# Reading a nanobody interface, one mutation at a time

A tryptophan on a β-strand is the only aromatic residue in the site this nanobody covers. Around it lie more of that strand, a short loop and one face of a helix. The target is a heavy metal-associated domain-containing protein from Lactobacillales, and the sequence may represent just one domain.

Target: MMNEVNSSHKWLLEGIDCANCAAKVERGVASIPGVTESNVNFMTKTLRFEVSDEQENLTLANIQEKLTSWNQTLL

Starting nanobody (VHH): EVQLVESGGGLVQAGGSLRLSCVASGITVSTANLAWYRQPPGNERDWVATILPHLIVYADSVKGRFTVSRDNAKNTLYLQMNSLEPEDTATYYCWDYKNRIWGQGTLVTVSS

Predicted complex (target, then binder):
């Protein structure tokens, strides 16, 4: 049942304790090339985003790298 | 020099549990940005979870079943895997974002 390369992702963000921190993650992920939607639900601690290009693995890696650079500023 | 050494892999029945260890040297696990990845046989490495000093991020496929933790006294990162499924069969690696270093991997085989 392989129809598309594009995918929706849902990641659990354990440790997000403020709405401003959640908003920073949401906006930061949205700014990464290849990401078409980004939403952080503060109540469920869930980041949802969509990747619409063929280089999904690279885009995911870029998101991971972005998260490591925000570590100090989120807290 | 930075080294990461995974251990704890083995054969386990579906529904079972297993705890993997990643022992680090040359870095301090409590302040490092680390991750668990896995590589199913014949496939690419898949991200499992990232642990930062103040934030843990899990892939949806393992949410609620896997838990990452640190033991600072042993400079060790753990992956507790519960409710294992055959699809979890893979070689599991830890990764250090800063130094771009992989461990050697530890094989987990989940039988039905």
């Amino acid at each position: 049942m392989m129809n598309e390369v594009n995918s929706s992702h849902k990641w659990l963000l354990e440790g997000i304790d403020c709405a401003n921190c959640a908003a920073k993650v949401e906006r930061g992920v949205a700014s990464i090339p290849g990401v078409t939607e980004s939403n952080v639900n503060f109540m469920t601690k869930t980041l949802r985003f969509e990747v619409s290009d063929e280089q999904e693995n690279l885009t995911l890696a870029n998101i991971q790298e972005k998260l490591t650079s925000w570590n100090q500023t989120l807290l | 020099e930075v080294q990461l050494v995974e251990s704890g892999g083995g054969l386990v029945q579906a529904g079972g549990s297993l705890r993997l260890s990643c022992v680090a040297s040359g870095i301090t696990v409590s302040t490092a940005n680390l991750a668990w990845y896995r590589q199913p046989p014949g496939n690419e490495r898949d991200w499992v979870a990232t642990i930062l000093p103040h934030l843990i991020v899990y892939a949806d496929s393992v949410k609620g079943r896997f838990t990452v933790s640190r033991d600072n006294a042993k400079n060790t990162l753990y992956l507790q895997m519960n409710s294992l499924e055959p699809e979890d069969t893979a070689t599991y690696y830890c990764w250090d974002y800063k130094n771009r270093i992989w461990g050697q991997g530890t094989l987990v085989t989940v039988s039905s």

No experiment stands behind the structures or outcomes described here; all are computed predictions. Residues are numbered sequentially along each chain, not by an antibody scheme.

In the starting model that tryptophan, target W11, lies against binder W47 and V57. The binder's CDR2 runs alongside the strand, with I56 and Y58 making backbone hydrogen bonds to target E14 and L12, while binder N33, T50, L52, Y97 and R100 meet the helix. Each round makes one mutation in the current lead, the best design so far, and is judged against it.

## The helix face and its surroundings

Round 1 makes P53S in CDR2, and the result is a poorer predicted binder. Binder P53 only grazes target N71, yet the serine variant cannot be placed on the target with confidence. Proline restricts the backbone, so its value may lie in shaping the turn between contacting residues. The starting design remains the current lead.

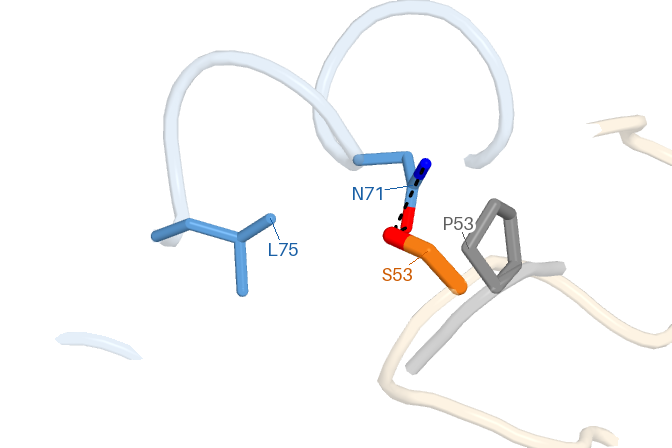
P53S is shown near target N71 and L75, with the old side chain in gray, the new one in orange and target residues in blue. Here and below, any dashes link polar atoms that lie close in one sampled model; the text counts only contacts that most of the models share.

In round 2, the CDR1 mutation N33A underperforms in silico. The asparagine rests against target T68 on the helix. Alanine lacks its amide and some of its reach, which could matter, but the variant's position is too uncertain to show what is lost.

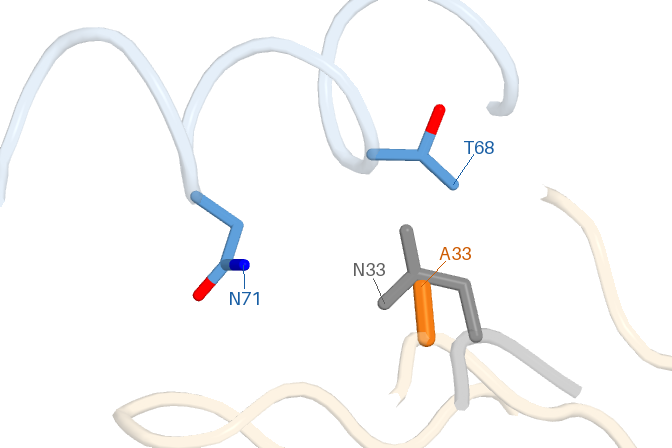
N33A is shown with target T68 and N71.

Round 3 tries P53R, and predicted affinity is far lower. The light touch on target N71 gives way to a complex with no dependable arrangement. Like serine, arginine removes the proline's backbone constraint, and its length and charge may add a further penalty.

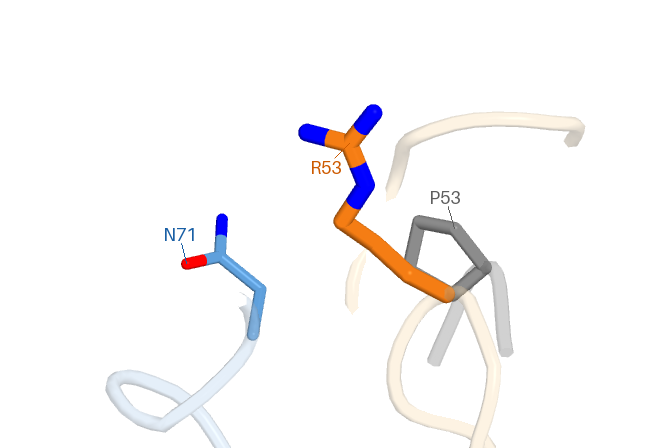
P53R is shown beside target N71.

With H54D in round 4, the modelled interface deteriorates. This CDR2 histidine lies against target L75, whereas the aspartate variant has no well-defined placement. A plausible reading is that a short, strongly hydrated carboxylate makes a worse neighbor for leucine than a ring does.

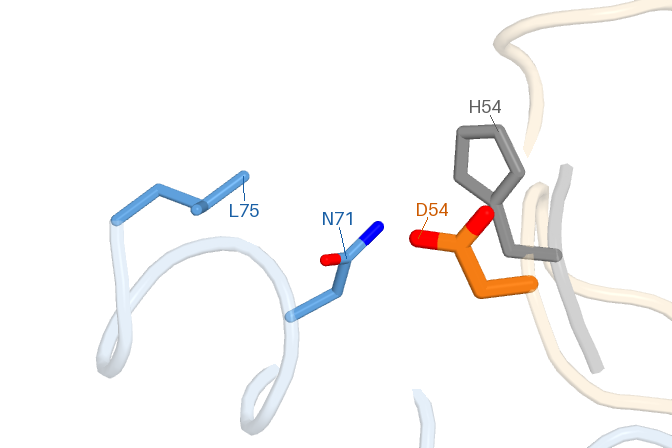
H54D is shown with target N71 and L75.

Round 5 introduces R100Y in CDR3 and yields a poorer predicted binder. Binder R100 forms a salt bridge with target E65, which neutral tyrosine cannot reproduce. Losing that charge pair is a possible cause, though the model is too unsure of the variant to assign new contacts.

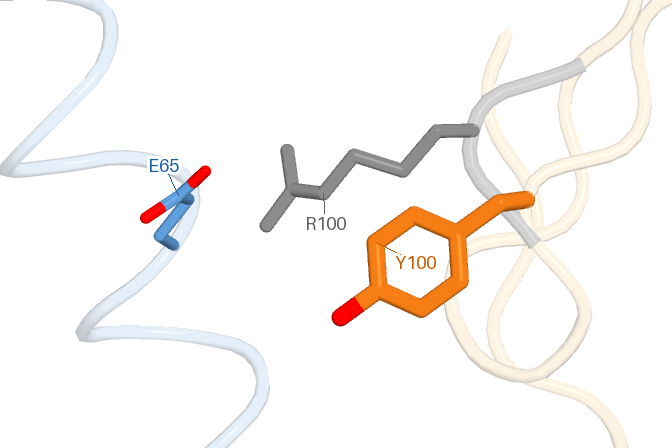
R100Y is shown next to target E65.

T28I, in round 6, leaves predicted affinity essentially unchanged. Neither threonine nor isoleucine keeps a consistent contact with the target from this CDR1 position, so the added hydrophobic surface probably has nothing to act on. The mutation is not kept.

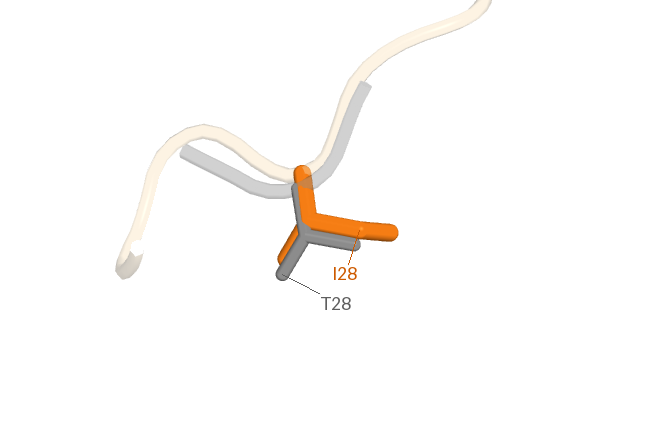
T28I is shown with no target residue near enough to draw.

Round 7 tests H54F, which performs about the same in silico. Histidine's contact with target L75 is exchanged for glancing contacts with target G15 and N71. Set beside the aspartate result, this suggests that the position accepts a ring more readily than a small acid. The starting design is still the current lead.

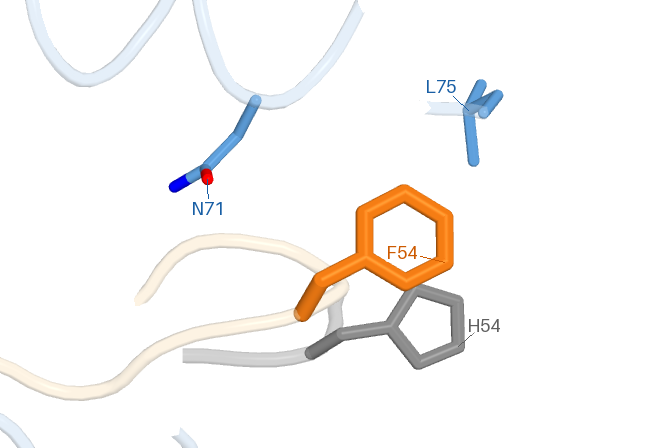
H54F is shown with target N71 and L75.

## The strand edge and the adjoining loop

Round 8 makes I56H in CDR2, and predicted affinity is higher. Both residues hydrogen bond through their backbone to that of target E14. Isoleucine otherwise just leans on the glutamate, while histidine makes an additional hydrogen bond to it. A polar ring seems to suit this acidic neighbor better than a hydrocarbon does. The I56H design becomes the current lead.

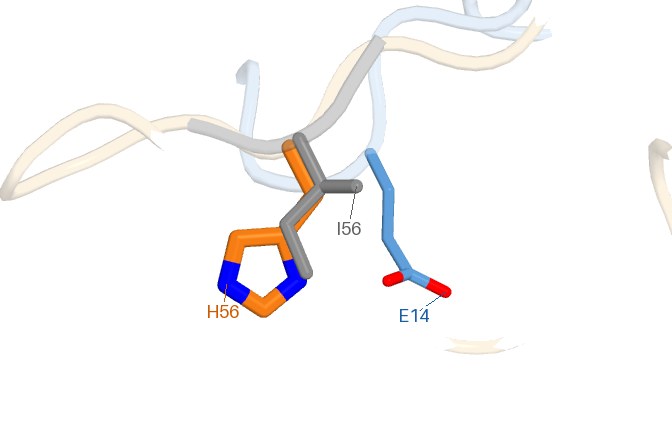
I56H is shown beside target E14.

In round 9, L55E gives a far poorer predicted binder. Binder L55, also in CDR2, nestles against target L13, G15 and I16, where the strand runs into a loop. The glutamate variant yields no trustworthy complex. This nonpolar patch probably offers nothing to repay the cost of stripping water from a charge.

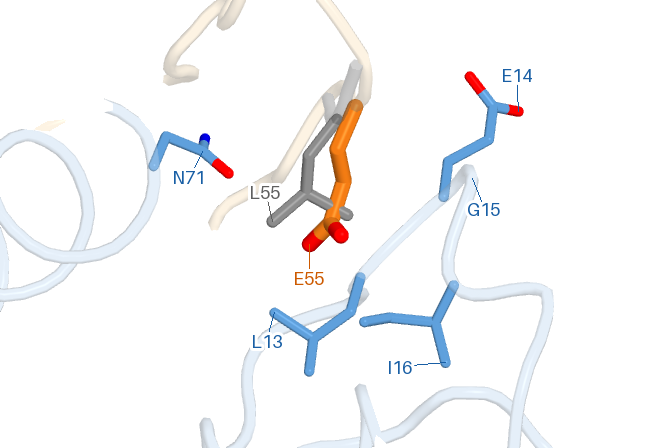
L55E is laid onto the earlier design's pose, among target L13, E14, G15, I16 and N71.

## From the helix to the loop

Round 10 applies N33A, now alongside H56, and the modelled interface deteriorates. This time the variant can be placed, and alanine touches target T68 just as asparagine does. The contacts therefore do not explain the loss, but the result agrees with round 2.

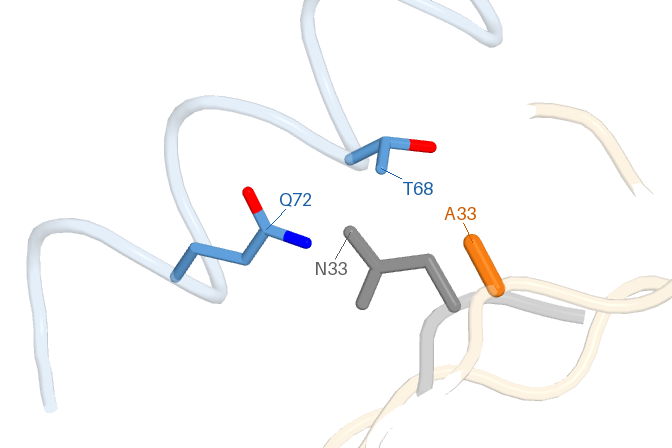
N33A is shown with target T68 and Q72.

The CDR2 mutation L52Y, in round 11, underperforms in silico. In the current lead, binder L52 sits against target L67, T68 and N71. Tyrosine keeps these contacts and adds hydrogen bonding to target Q64, including its backbone, but binder Y97 loses its contact with target T68. The larger ring may disturb the packing next door, a reminder that new hydrogen bonds need not bring a net gain.

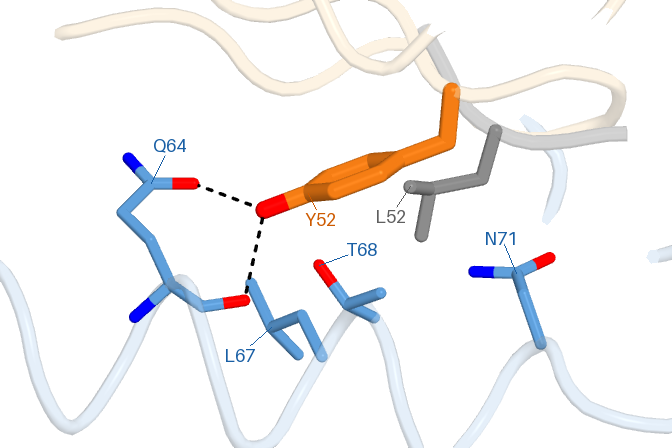
L52Y is shown against target Q64, L67, T68 and N71.

Round 12 tries L55V, and predicted affinity is much lower. Leucine's fit against target L13, G15 and I16 is replaced by an uncertain binding arrangement. Valine is nonpolar too, but it is shorter and branches next to the backbone, so reach and shape appear to count as well as hydrophobicity.

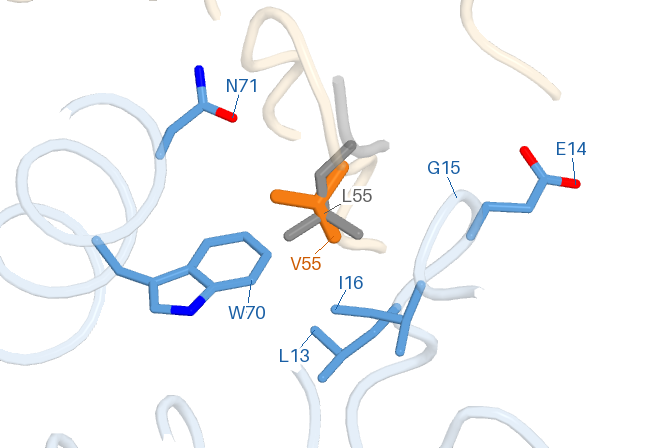
L55V is shown with target L13, E14, G15, I16, W70 and N71.

With L55P in round 13, the modelled interface deteriorates sharply. No reliable placement emerges. Proline probably cannot extend to the target patch that leucine covers, and it may also distort the backbone just before binder H56 pairs with the strand.

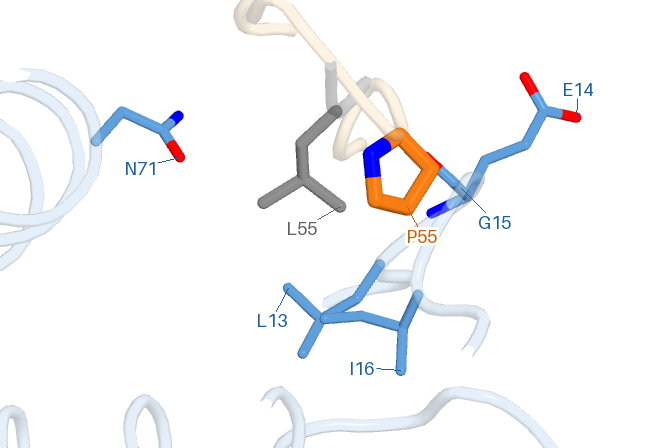
L55P is overlaid on the earlier design's pose, near target L13, E14, G15, I16 and N71.

Round 14 makes N33T and produces a poorer predicted binder. Threonine retains the contact with target T68, and binder H54 even gains a backbone hydrogen bond with target N71. Nothing in these contacts accounts for the decline. Since alanine also falls short, the length or amide of asparagine may be what matters.

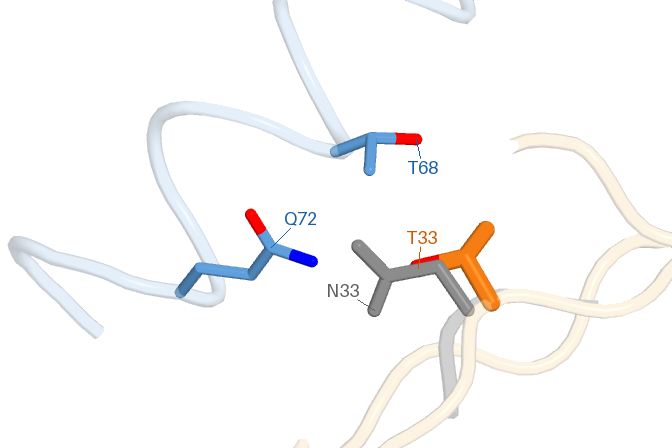
N33T is shown beside target T68 and Q72.

In round 15, L52W underperforms in silico by a wide margin. Leucine fits against target L67, T68 and N71, but the model cannot settle on a position for the tryptophan variant. Together with the tyrosine result, this suggests limited room against the helix, with a penalty that grows with ring size.

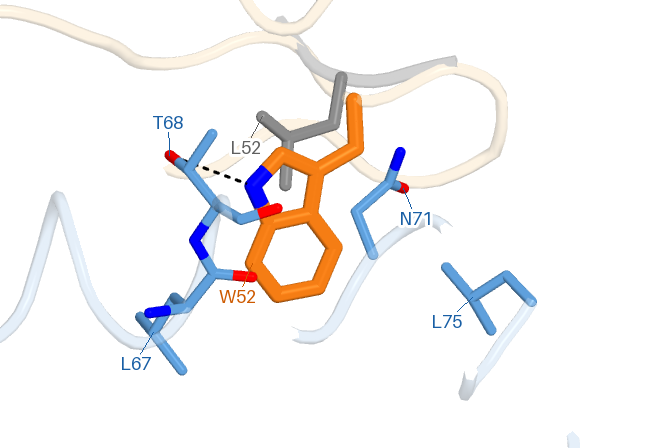
L52W is shown with target L67, T68, N71 and L75.

Round 16 introduces L55K, and predicted affinity is far lower. Leucine's contacts with target L13, G15 and I16 have no reliably modelled counterpart in the variant. Both charges have now fared badly here, which points to a nonpolar patch that disfavors charge of either sign, even on a long side chain.

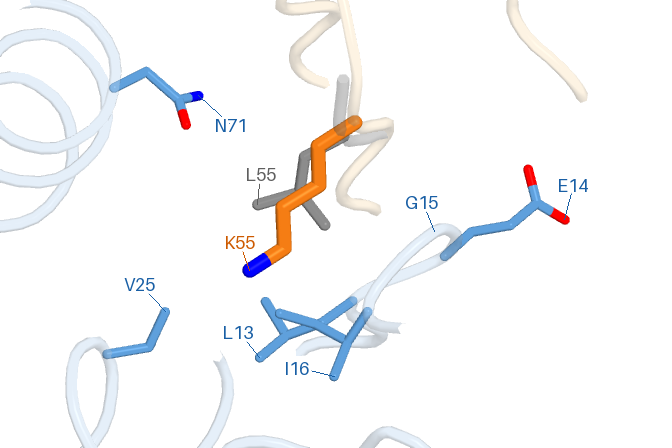
L55K is superimposed on the earlier design's pose, with target L13, E14, G15, I16, V25 and N71.

The CDR3 mutation Y97N, in round 17, makes a poorer predicted binder. Tyrosine hydrogen bonds to target Q64 and lies across both Q64 and T68. Asparagine can form hydrogen bonds but is probably too short to do both jobs, although the variant's geometry remains unresolved. The current lead still carries I56H alone.

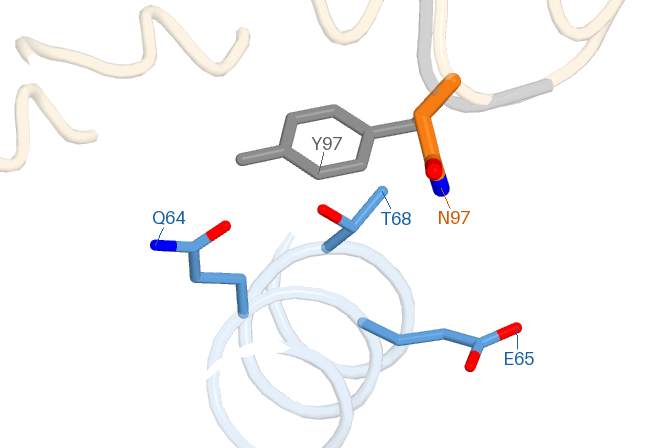
Y97N is shown near target Q64, E65 and T68.

## CDR2 along the loop and strand

Round 18 tests L55F, which outperforms the current lead in silico. Phenylalanine meets the same target residues as leucine, L13, G15 and I16, while binder H56 loses its extra hydrogen bond to target E14. The contacts alone do not explain the gain. A broad nonpolar ring may cover the patch more fully, consistent with the poor showing of shorter and charged residues. The current lead is now L55F/I56H.

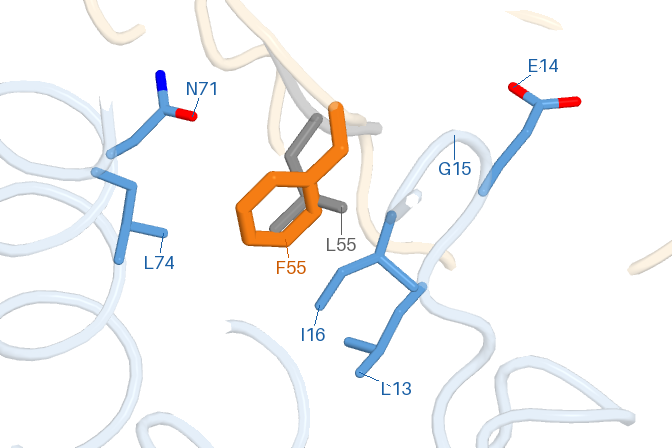
L55F is shown among target L13, E14, G15, I16, N71 and L74.

Round 19 makes Y58I in CDR2, and the modelled interface improves. Isoleucine preserves the backbone hydrogen bond and side-chain contact with target L12, but gives up tyrosine's packing and hydrogen bond with target E14. No new contact explains the result. Isoleucine favors strand conformations, so it may steady the pairing while offering the target leucine a compact aliphatic partner. Y58I is carried forward.

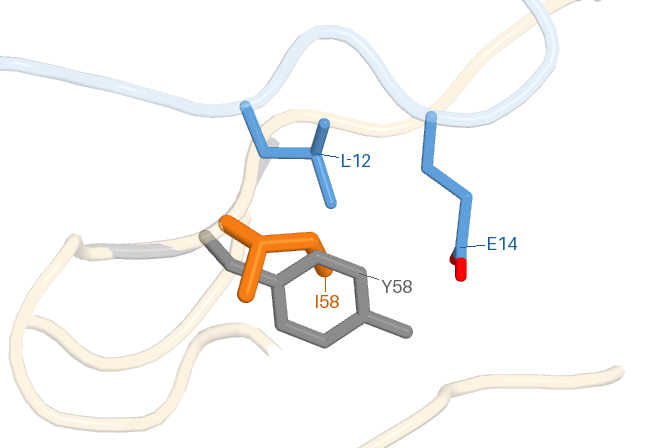
Y58I is shown with target L12 and E14.

## The interface as a whole

The best design overall is L55F/I56H/Y58I, a far better predicted binder than the starting nanobody, although its interface is modelled with only moderate confidence.

Final sequence: EVQLVESGGGLVQAGGSLRLSCVASGITVSTANLAWYRQPPGNERDWVATILPHFHVIADSVKGRFTVSRDNAKNTLYLQMNSLEPEDTATYYCWDYKNRIWGQGTLVTVSS

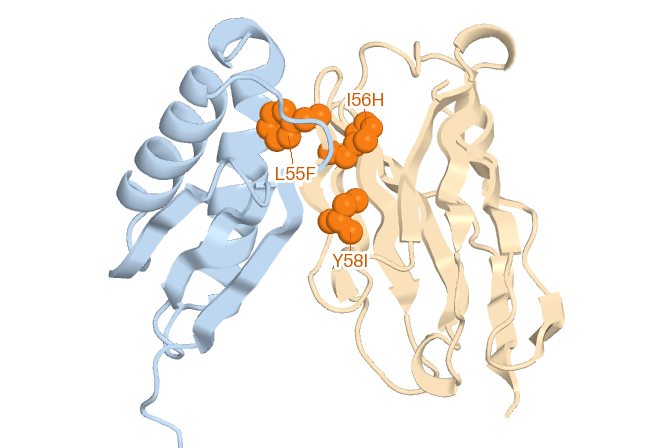
The whole final complex is shown with the target in pale blue, the binder in pale orange and the side chains that differ from the start as orange spheres.

The predictions favor a binder whose CDR2 pairs with the target strand, with positions 56 and 58 bonded through the backbone to target E14 and L12. Isoleucine is preferred to tyrosine at 58. Histidine is preferred to isoleucine at 56, though its extra hydrogen bond is absent from the final model. Binder position 55 is especially sensitive and calls for a large nonpolar side chain: phenylalanine does best of those tried, covering target L13, G15, I16 and, in the final model, L74.

Against the helix, the predictions favor the original residues. These are leucine at binder position 52, tyrosine at 97 for target Q64 and T68, and asparagine at 33, which in the final model also hydrogen bonds to the backbone of target T68. They also favor proline at binder position 53, a ring at 54, and arginine over tyrosine at 100, although the salt bridge no longer appears in the final complex. Binder W47 and V57 on target W11, binder T50 on target Q64, and binder D60 paired with target K10 are present at both start and finish, but their importance is untested.

The changes to avoid, by these predictions, are a charged or short side chain at binder position 55, a bulky aromatic at 52, an acid at 54, loss of the proline at 53, and smaller residues at 33 or 97.